Target: human UPF0696 protein C11orf68.

Target sequence: EDGFTAEHLAAEAMAADMDPWLVFDARTTPATELDAWLAKYPPSQVTRYGDPGSPNSEPVGWIAVYGQGYSPNSGDVQGLQAAWEALQTSGRPITPGTLRQLAITHHVLSGKWLMHLAPGFKLDHAWAGIARAVVEGQLQVAKVSPRAKEGGRQVICVYTDDFTDRLGVLEADSAIRAAGIKCLLTYKPDVYTYLGIYRANRWHLCPTLYESRFQLGGSARGSRVLDRANNVELT

Starting binder, an 82-residue minibinder: SETIEVTVTEETSPEEVAEEIVKALEEGAEKVRLTAYGNEAIDRAWDAIIIVAKRLGYRIIVVFEKRTEDGKTKTIYTISLE

Co-folded model of the target and the binder:
């Protein structure tokens, strides 16, 4: 992870987005078929490029589950990117508030909770729990990366439809914890991804809005959620 | 326990609400509760919370609630010191 540049990771993500996805779509597929699908395509065994012996023979960019209420994003990404280019040449300050306003103006409001797990039972178990939560309606959309040839950690992305809706983001965190997930989660709005703004950026923006840490007992939410940039704990 | 109540509207100054929150907490209030109807008021309330966090220089705790009354939804932020 620390051995890769942001440019290299961005190029790999773009390639994965363009390759075929394996999708369980609850809008068109009965929920009773989910367990068989999960058993056929565990993320620790689905290979990025279709290695011999894997369940897939073709490249797979992402493995995804769409919930019953999933609606494709209709945000104006092209307008967002154009406004961003104009802003960069304007000489005006670029701040987190600037990014938030661009996202609102162009309706690019989605974001995601992220977790990183090594291939194996823990990853496959976590994905299965998330996938069930999506099909049951507690979560809306999730995806997981396939296994890379080199091995290394895989990522599960759990989407929310509006990063400015802090309660909605917290409710998604709670649903993830209810699925038995105990690892660190980080939350990133999609606007940063669409504009190519990563952790190492010239504006010193922080694409991670929240961190969630599992908390055993005493907590109604089952986790501590922290906005580190503003030093506010959300409960 | 002392809880100070503040209603935030789409015309409310986040800076003035932040002053009110800081004053209440410095005077010993255990909690300050902000009530907001609609997205603009919700954003102004959050802006006030961020101003408070910046001024105090230490962590504050925000409990989020959403309540629906007669088809109208309000957001409640309850603020306390860690």
């Amino acid at each position: 992870e620390d051995g890769f540049t942001a440019e290299h990771l961005a190029a790999e993500a773009m390639a994965a987005d363009m390759d075929p996805w394996l999708v369980f779509d609850a809008r068109t597929t009965p929920a009773t078929e989910l367990d068989a699908w999960l058993a056929k395509y565990p993320p620790s065994q689905v290979t990025r490029y279709g290695d011999p012996g894997s369940p897939n023979s073709e490249p797979v960019g992402w493995i995804a589950v769409y919930g019953q209420g999933y609606s494709p994003n209709s945000g104006d990404v092209q307008g967002l990117q154009a406004a961003w280019e104009a802003l960069q040449t304007s000489g005006r300050p670029i701040t987190p508030g600037t990014l938030r306003q661009l996202a609102i103006t162009h309706h690019v409001l989605s974001g995601k909770w992220l977790m990183h797990l090594a291939p194996g039972f823990k990853l496959d178990h976590a994905w299965a729990g998330i996938a069930r939560a999506v099909v049951e309606g507690q979560l809306q959309v999730a995806k997981v990366s396939p296994r890379a040839k080199e091995g290394g950690r895989q990522v599960i992305c759990v989407y929310t439809d509006d990063f400015t809706d802090r309660l909605g983001v917290l409710e998604a965190d709670s649903a993830i914890r209810a699925a038995g997930i105990k690892c660190l989660l980080t939350y990133k709005p999609d606007v940063y991804t669409y504009l190519g703004i990563y952790r190492a950026n010239r504006w010193h923006l922080c694409p991670t809005l929240y961190e969630s840490r599992f908390q055993l007992g005493g907590s109604a939410r089952g986790s501590r959620v922290l906005d580190r940039a503003n030093n506010v704990e959300l409960t | 326990s002392e809880t100070i109540e503040v209603t935030v509207t789409e015309e409310t100054s986040p800076e003035e609400v932040a002053e009110e929150i800081v004053k209440a907490l410095e005077e010993g209030a255990e909690k300050v509760r902000l009530t907001a109807y609609g997205n603009e008021a919700i954003d102004r309330a959050w802006d006030a919370i961020i101003i408070v966090a910046k001024r105090l220089g230490y962590r504050i705790i925000v409990v989020f609630e959403k309540r629906t009354e007669d088809g109208k939804t309000k957001t409640i932020y309850t603020i306390s010191l860690e």

Nothing here is measured; every structure and every effect on binding is a computed prediction.

The first variant is K66I, on strand 3 of the binder. In the starting design, which serves as the parent, K66 rests against target L167. Checked in silico, K66I looks like a binder downgrade. The complex is no longer predicted reliably, so I66 has no contacts to read. Isoleucine might seem a natural partner for leucine, but this spot may need the reach or the charge of lysine. K66 stays.

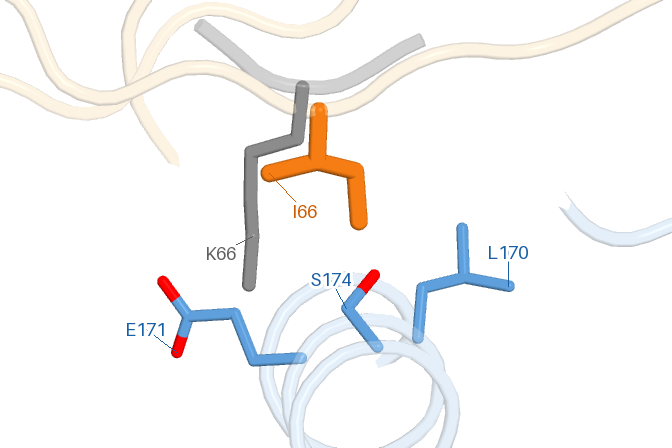
K66I near target L170, E171 and S174, with the parent laid onto the new pose, the old side chain in gray, the new one in orange and target residues in blue. These views use one predicted model apiece and draw its polar contacts as dashes; a bond that most other predictions lack is treated as absent in the text.

I61N changes another residue of binder strand 3, where the isoleucine lies against target E233. Predicted binding deteriorates after this change. The binder's placement becomes too uncertain to assign contacts to N61. Asparagine lacks the β-branch of isoleucine and is a poorer strand former, so it may loosen the segment whose backbone pairs with the target. The parent is unchanged.

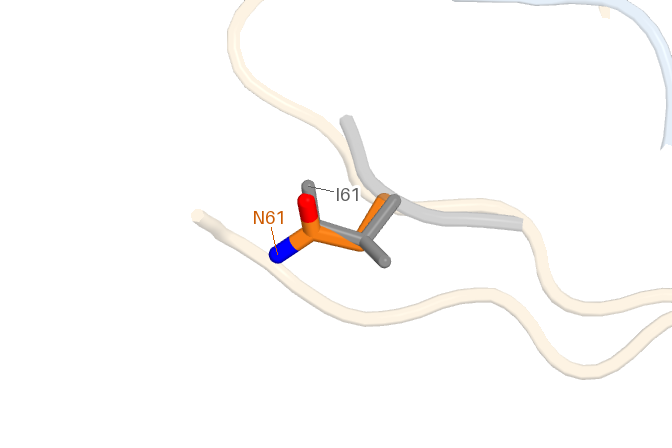
Close-up of I61N, with the parent laid onto the new pose.

I61S replaces the same isoleucine, beside target E233, with a small hydroxyl side chain. Introduced into the binder, it compromises the predicted affinity. Again no trustworthy arrangement of the two chains emerges. Serine could in principle hydrogen bond to a glutamate, but like asparagine it has no β-branch, which suggests that polarity alone is not enough here. The change is set aside.

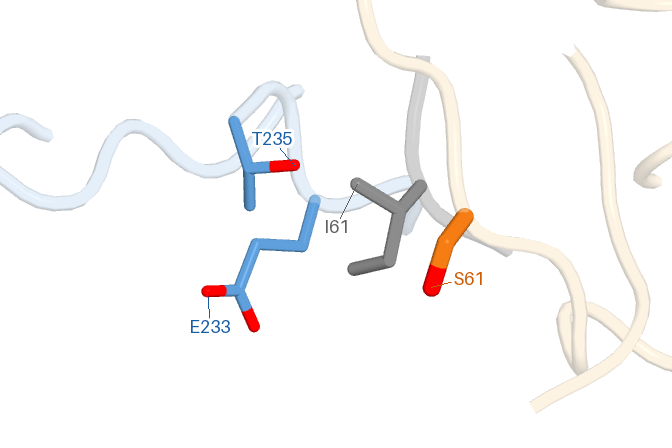
I61S with target E233 and T235.

Next is I61T, which puts threonine in place of the isoleucine that contacts target E233. The prediction classes this variant as affinity-enhancing. T61 now leans on target T235. Elsewhere, binder D47 gains a salt bridge to target R166, and like charges no longer sit close between binder R59 and target R224 or between binder E82 and target E233. Threonine keeps the β-branch that asparagine and serine lack, so it probably supports the strand while suiting the polar neighbours better than isoleucine does. The I61T variant becomes the parent.

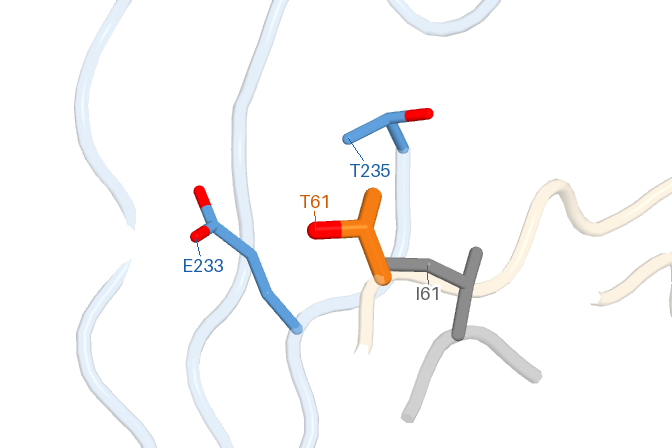
I61T with target E233 and T235.

D47E lengthens the aspartate on binder helix 2 that forms the salt bridge with target R166. This variant is one to drop, as it is predicted to bind far worse. No dependable complex is left in which to inspect E47. Since the charge is the same, the likely difficulty is geometry: an extra methylene may put the carboxylate where the interface cannot accommodate it.

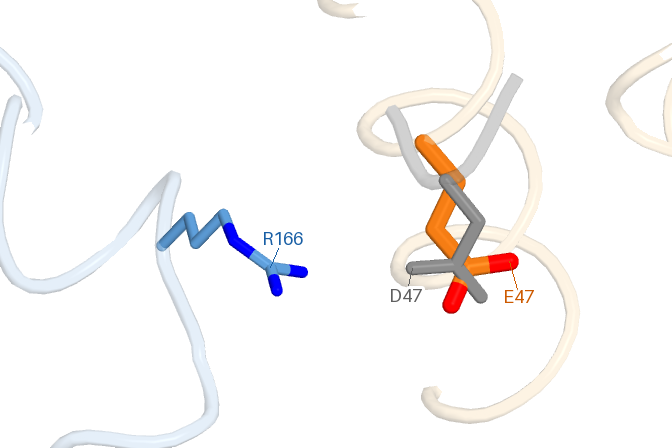
D47E with target R166.

R59H falls in the binder loop just before strand 3. The parent's arginine lies against target L226 and N231 and also hydrogen bonds to N231. In silico, R59H looks like a severe downgrade. The docking is too uncertain to show what H59 touches. Histidine is shorter, stiffer and mostly uncharged, and plausibly cannot supply both the long contact surface and the hydrogen bond of arginine. R59 is retained.

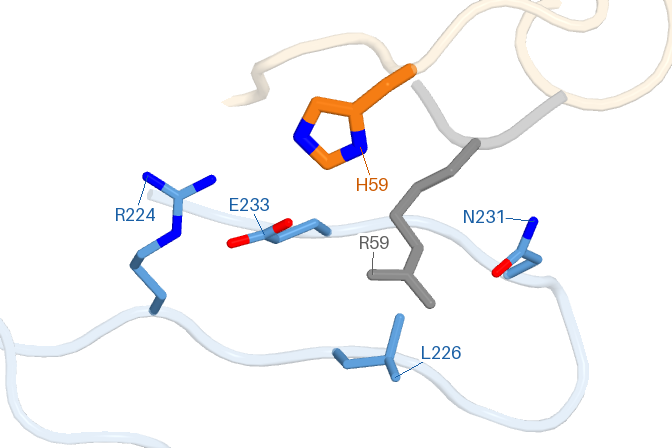
R59H among target R224, L226, N231 and E233.

D47N returns to the binder aspartate paired with target R166, this time keeping its size and removing its charge. Modelled binding deteriorates sharply. The prediction does not settle on a credible interface, and the loss of attraction to the arginine is a possible cause. Taken with D47E, the result suggests that both the short length and the negative charge matter at this position. The parent still carries only I61T.

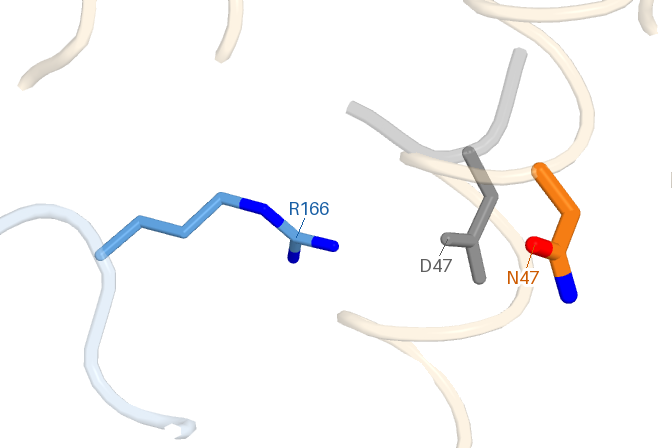
D47N with target R166.

W46Y is on binder helix 2, where the tryptophan touches target R166, D227, V232 and L234. With this change in the binder, the computed affinity is improved. Y46 keeps the contacts with R166 and L234, gives up V232, and makes a hydrogen bond to D227. Tyrosine seems to match this mixed patch, offering a ring to the leucine and the arginine stem and a hydroxyl to the carboxylate. The parent is now W46Y+I61T.

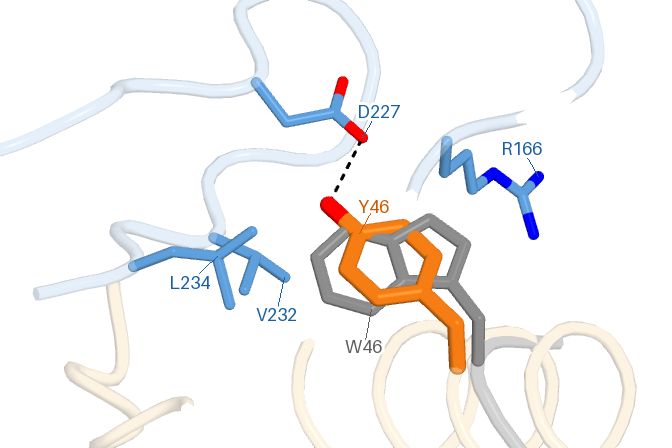
W46Y among target R166, D227, V232 and L234.

F64M replaces a ring on binder strand 3 that sits against target L167, L170 and R221, while the residue's backbone pairs with target T235. Its predicted classification is affinity-neutral. M64 keeps the backbone bond and the L167 contact, and touches target R166 in place of L170 and R221. Binder D43 and D47 lose their salt bridges to R166, with D43 turning to target R100. Binder V62 leaves target L234, and binder R59 comes near the like charges of target R224 and R228.

The contacts do not explain why these shifts cost so little, though they caution against treating the bridge from binder D47 to target R166 as indispensable. A flexible hydrophobic chain may simply be an adequate substitute for the ring. F64 stays in the parent.

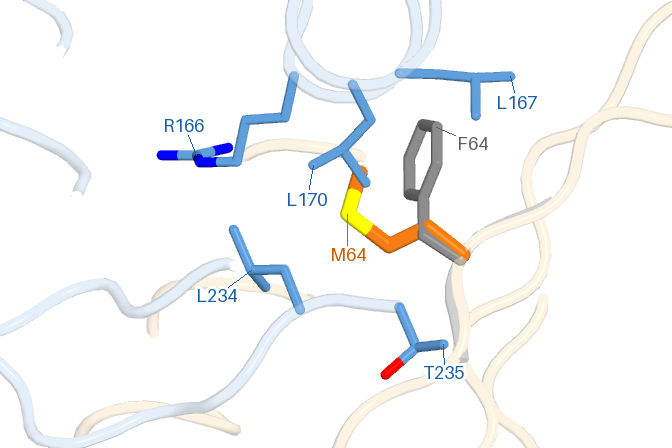
F64M near target R166, L167, L170, L234 and T235, with the parent laid onto the new pose.

I60K+V62H alters two residues of binder strand 3 together. The backbone of I60 pairs with target E233, while V62 pairs with target E233 and T235 and rests its side chain on target L234. The variant is dropped, with much weaker binding expected. Neither new residue can be placed against the target with any certainty. Backbone bonds do not require a particular side chain, but swapping β-branched hydrophobic residues for polar ones may disturb the strand that presents them. The damage cannot be assigned to either change alone.

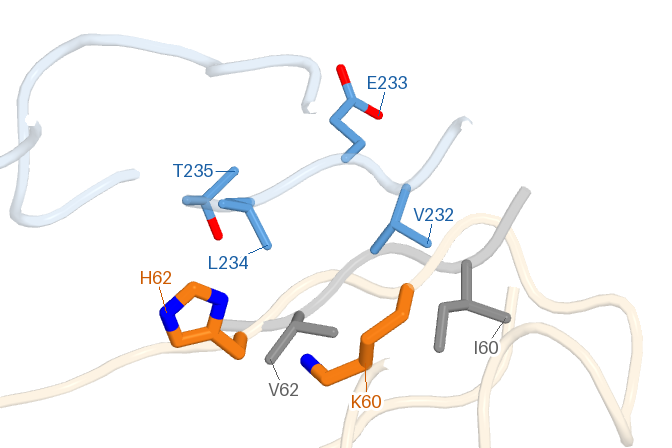
I60K+V62H along target V232, E233, L234 and T235.

A53S+V63L combines a change on binder helix 2 with one on strand 3. A53 only grazes target N230, N231 and V232, and V63 makes marginal contact with target T235. Checked computationally, the pair looks like a wash. S53 hydrogen bonds to the backbone of N230 and N231, and L63 sits more fully against T235. Meanwhile, contact is lost between binder R59 and target E233 and between binder F64 and target L167. Gains and losses may offset each other, although the separate effects of the changes are unknown. Neither is carried forward.

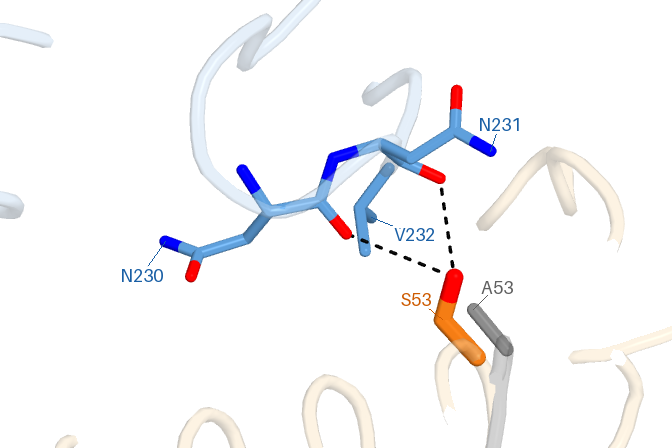
A53S with target N230, N231 and V232.

V63Q puts a longer, polar side chain in place of the binder valine that brushes target T235. Predicted binding remains comparable to the parent's. Q63 also just skims T235, while binder V62 gains contact with target V232 and binder R59 loses contact with target E233. The side chain at 63 probably contributes little to the interface, which also fits the variant containing leucine there. V63 is kept.

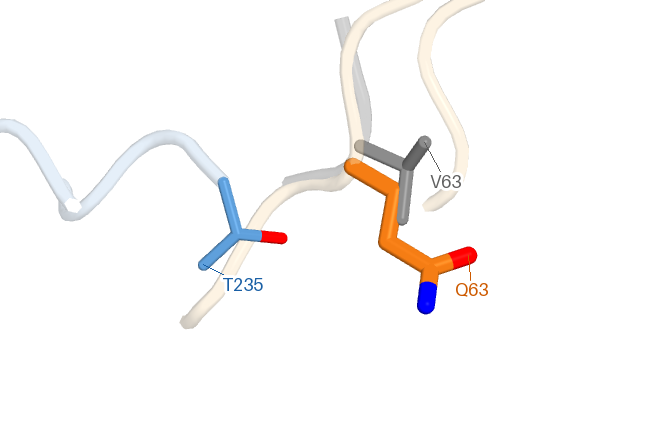
V63Q with target T235.

F64I substitutes a branched aliphatic residue for the binder ring that touches target L167, L170 and R221. Introduced into the parent, it leaves the modelled affinity about the same. I64 holds the backbone bond to target T235, but its side chain reaches only L167. Binder D47 switches its salt bridge from target R166 to R100, binder V62 leaves target L234, and binder R59 loses target E233 and approaches target R224 and R228. As with methionine, a hydrophobic contact at L167 and an intact backbone pairing may be enough to match phenylalanine. The parent remains W46Y+I61T.

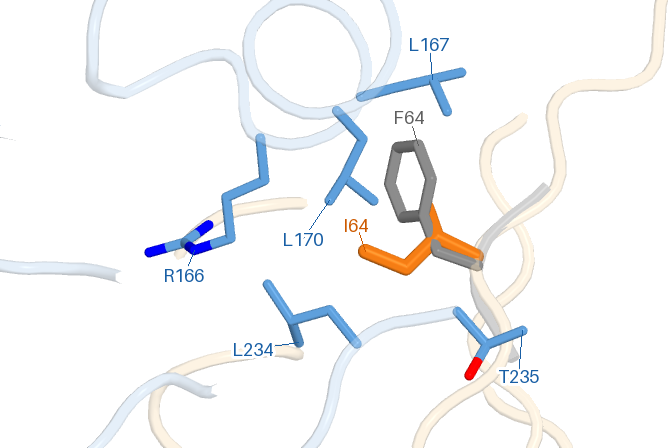
F64I near target R166, L167, L170, L234 and T235, with the parent laid onto the new pose.

F64W puts a larger ring in place of the same phenylalanine, next to target L167, L170 and R221. By prediction, the variant falls in the affinity-enhancing class. W64 preserves those contacts and the backbone pairing with target T235, extends to target L234, and adds a backbone-mediated hydrogen bond with R221. The indole probably spans the space between the target's helix and strand more completely than phenylalanine, methionine or isoleucine can. F64W is carried forward.

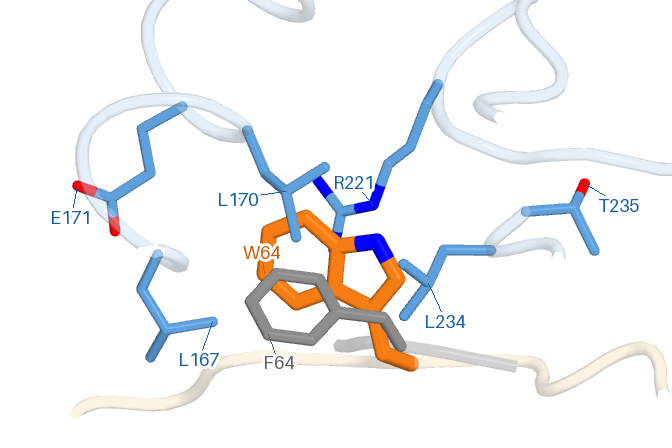
F64W among target L167, L170, E171, R221, L234 and T235.

The best design of the series is W46Y+I61T+F64W. Its interface is modelled with confidence, and it is predicted to bind far better than the starting design.

Final binder sequence: SETIEVTVTEETSPEEVAEEIVKALEEGAEKVRLTAYGNEAIDRAYDAIIIVAKRLGYRITVVWEKRTEDGKTKTIYTISLE

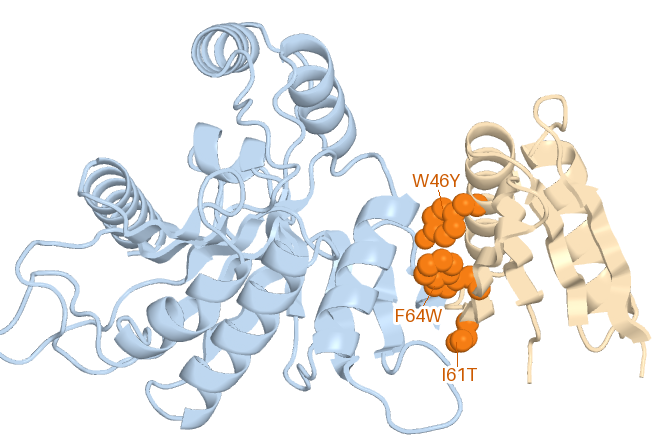
The whole final complex, with the target in pale blue, the binder in pale orange and the side chains that differ from the start as orange spheres.

Against this target, the predictions favor a binder strand that pairs with target E233 and T235 through the backbones of binder positions 60, 62 and 64. Position 61 does best with a β-branched residue, preferably threonine, which hydrogen bonds to target E233 in the final model. Position 64 accepts each hydrophobic side chain tried, with tryptophan preferred for the surface formed by target L167, L170, R221 and L234.

On binder helix 2, the favored residues are a tyrosine at 46, touching target R166 and L234 and hydrogen bonding to target D227, and an aspartate at 47 facing R166. Long basic side chains flank the paired segment in the final model: binder R59 lies along target L226, N231 and E233, and binder K66 forms a salt bridge with target E171.

The predictions argue against lengthening or neutralizing binder D47, against histidine at 59, asparagine or serine at 61 and isoleucine at 66, and against replacing I60 and V62 together with lysine and histidine. The changes tried at binder positions 53 and 63 are tolerated but bring no predicted gain, even where they add contacts.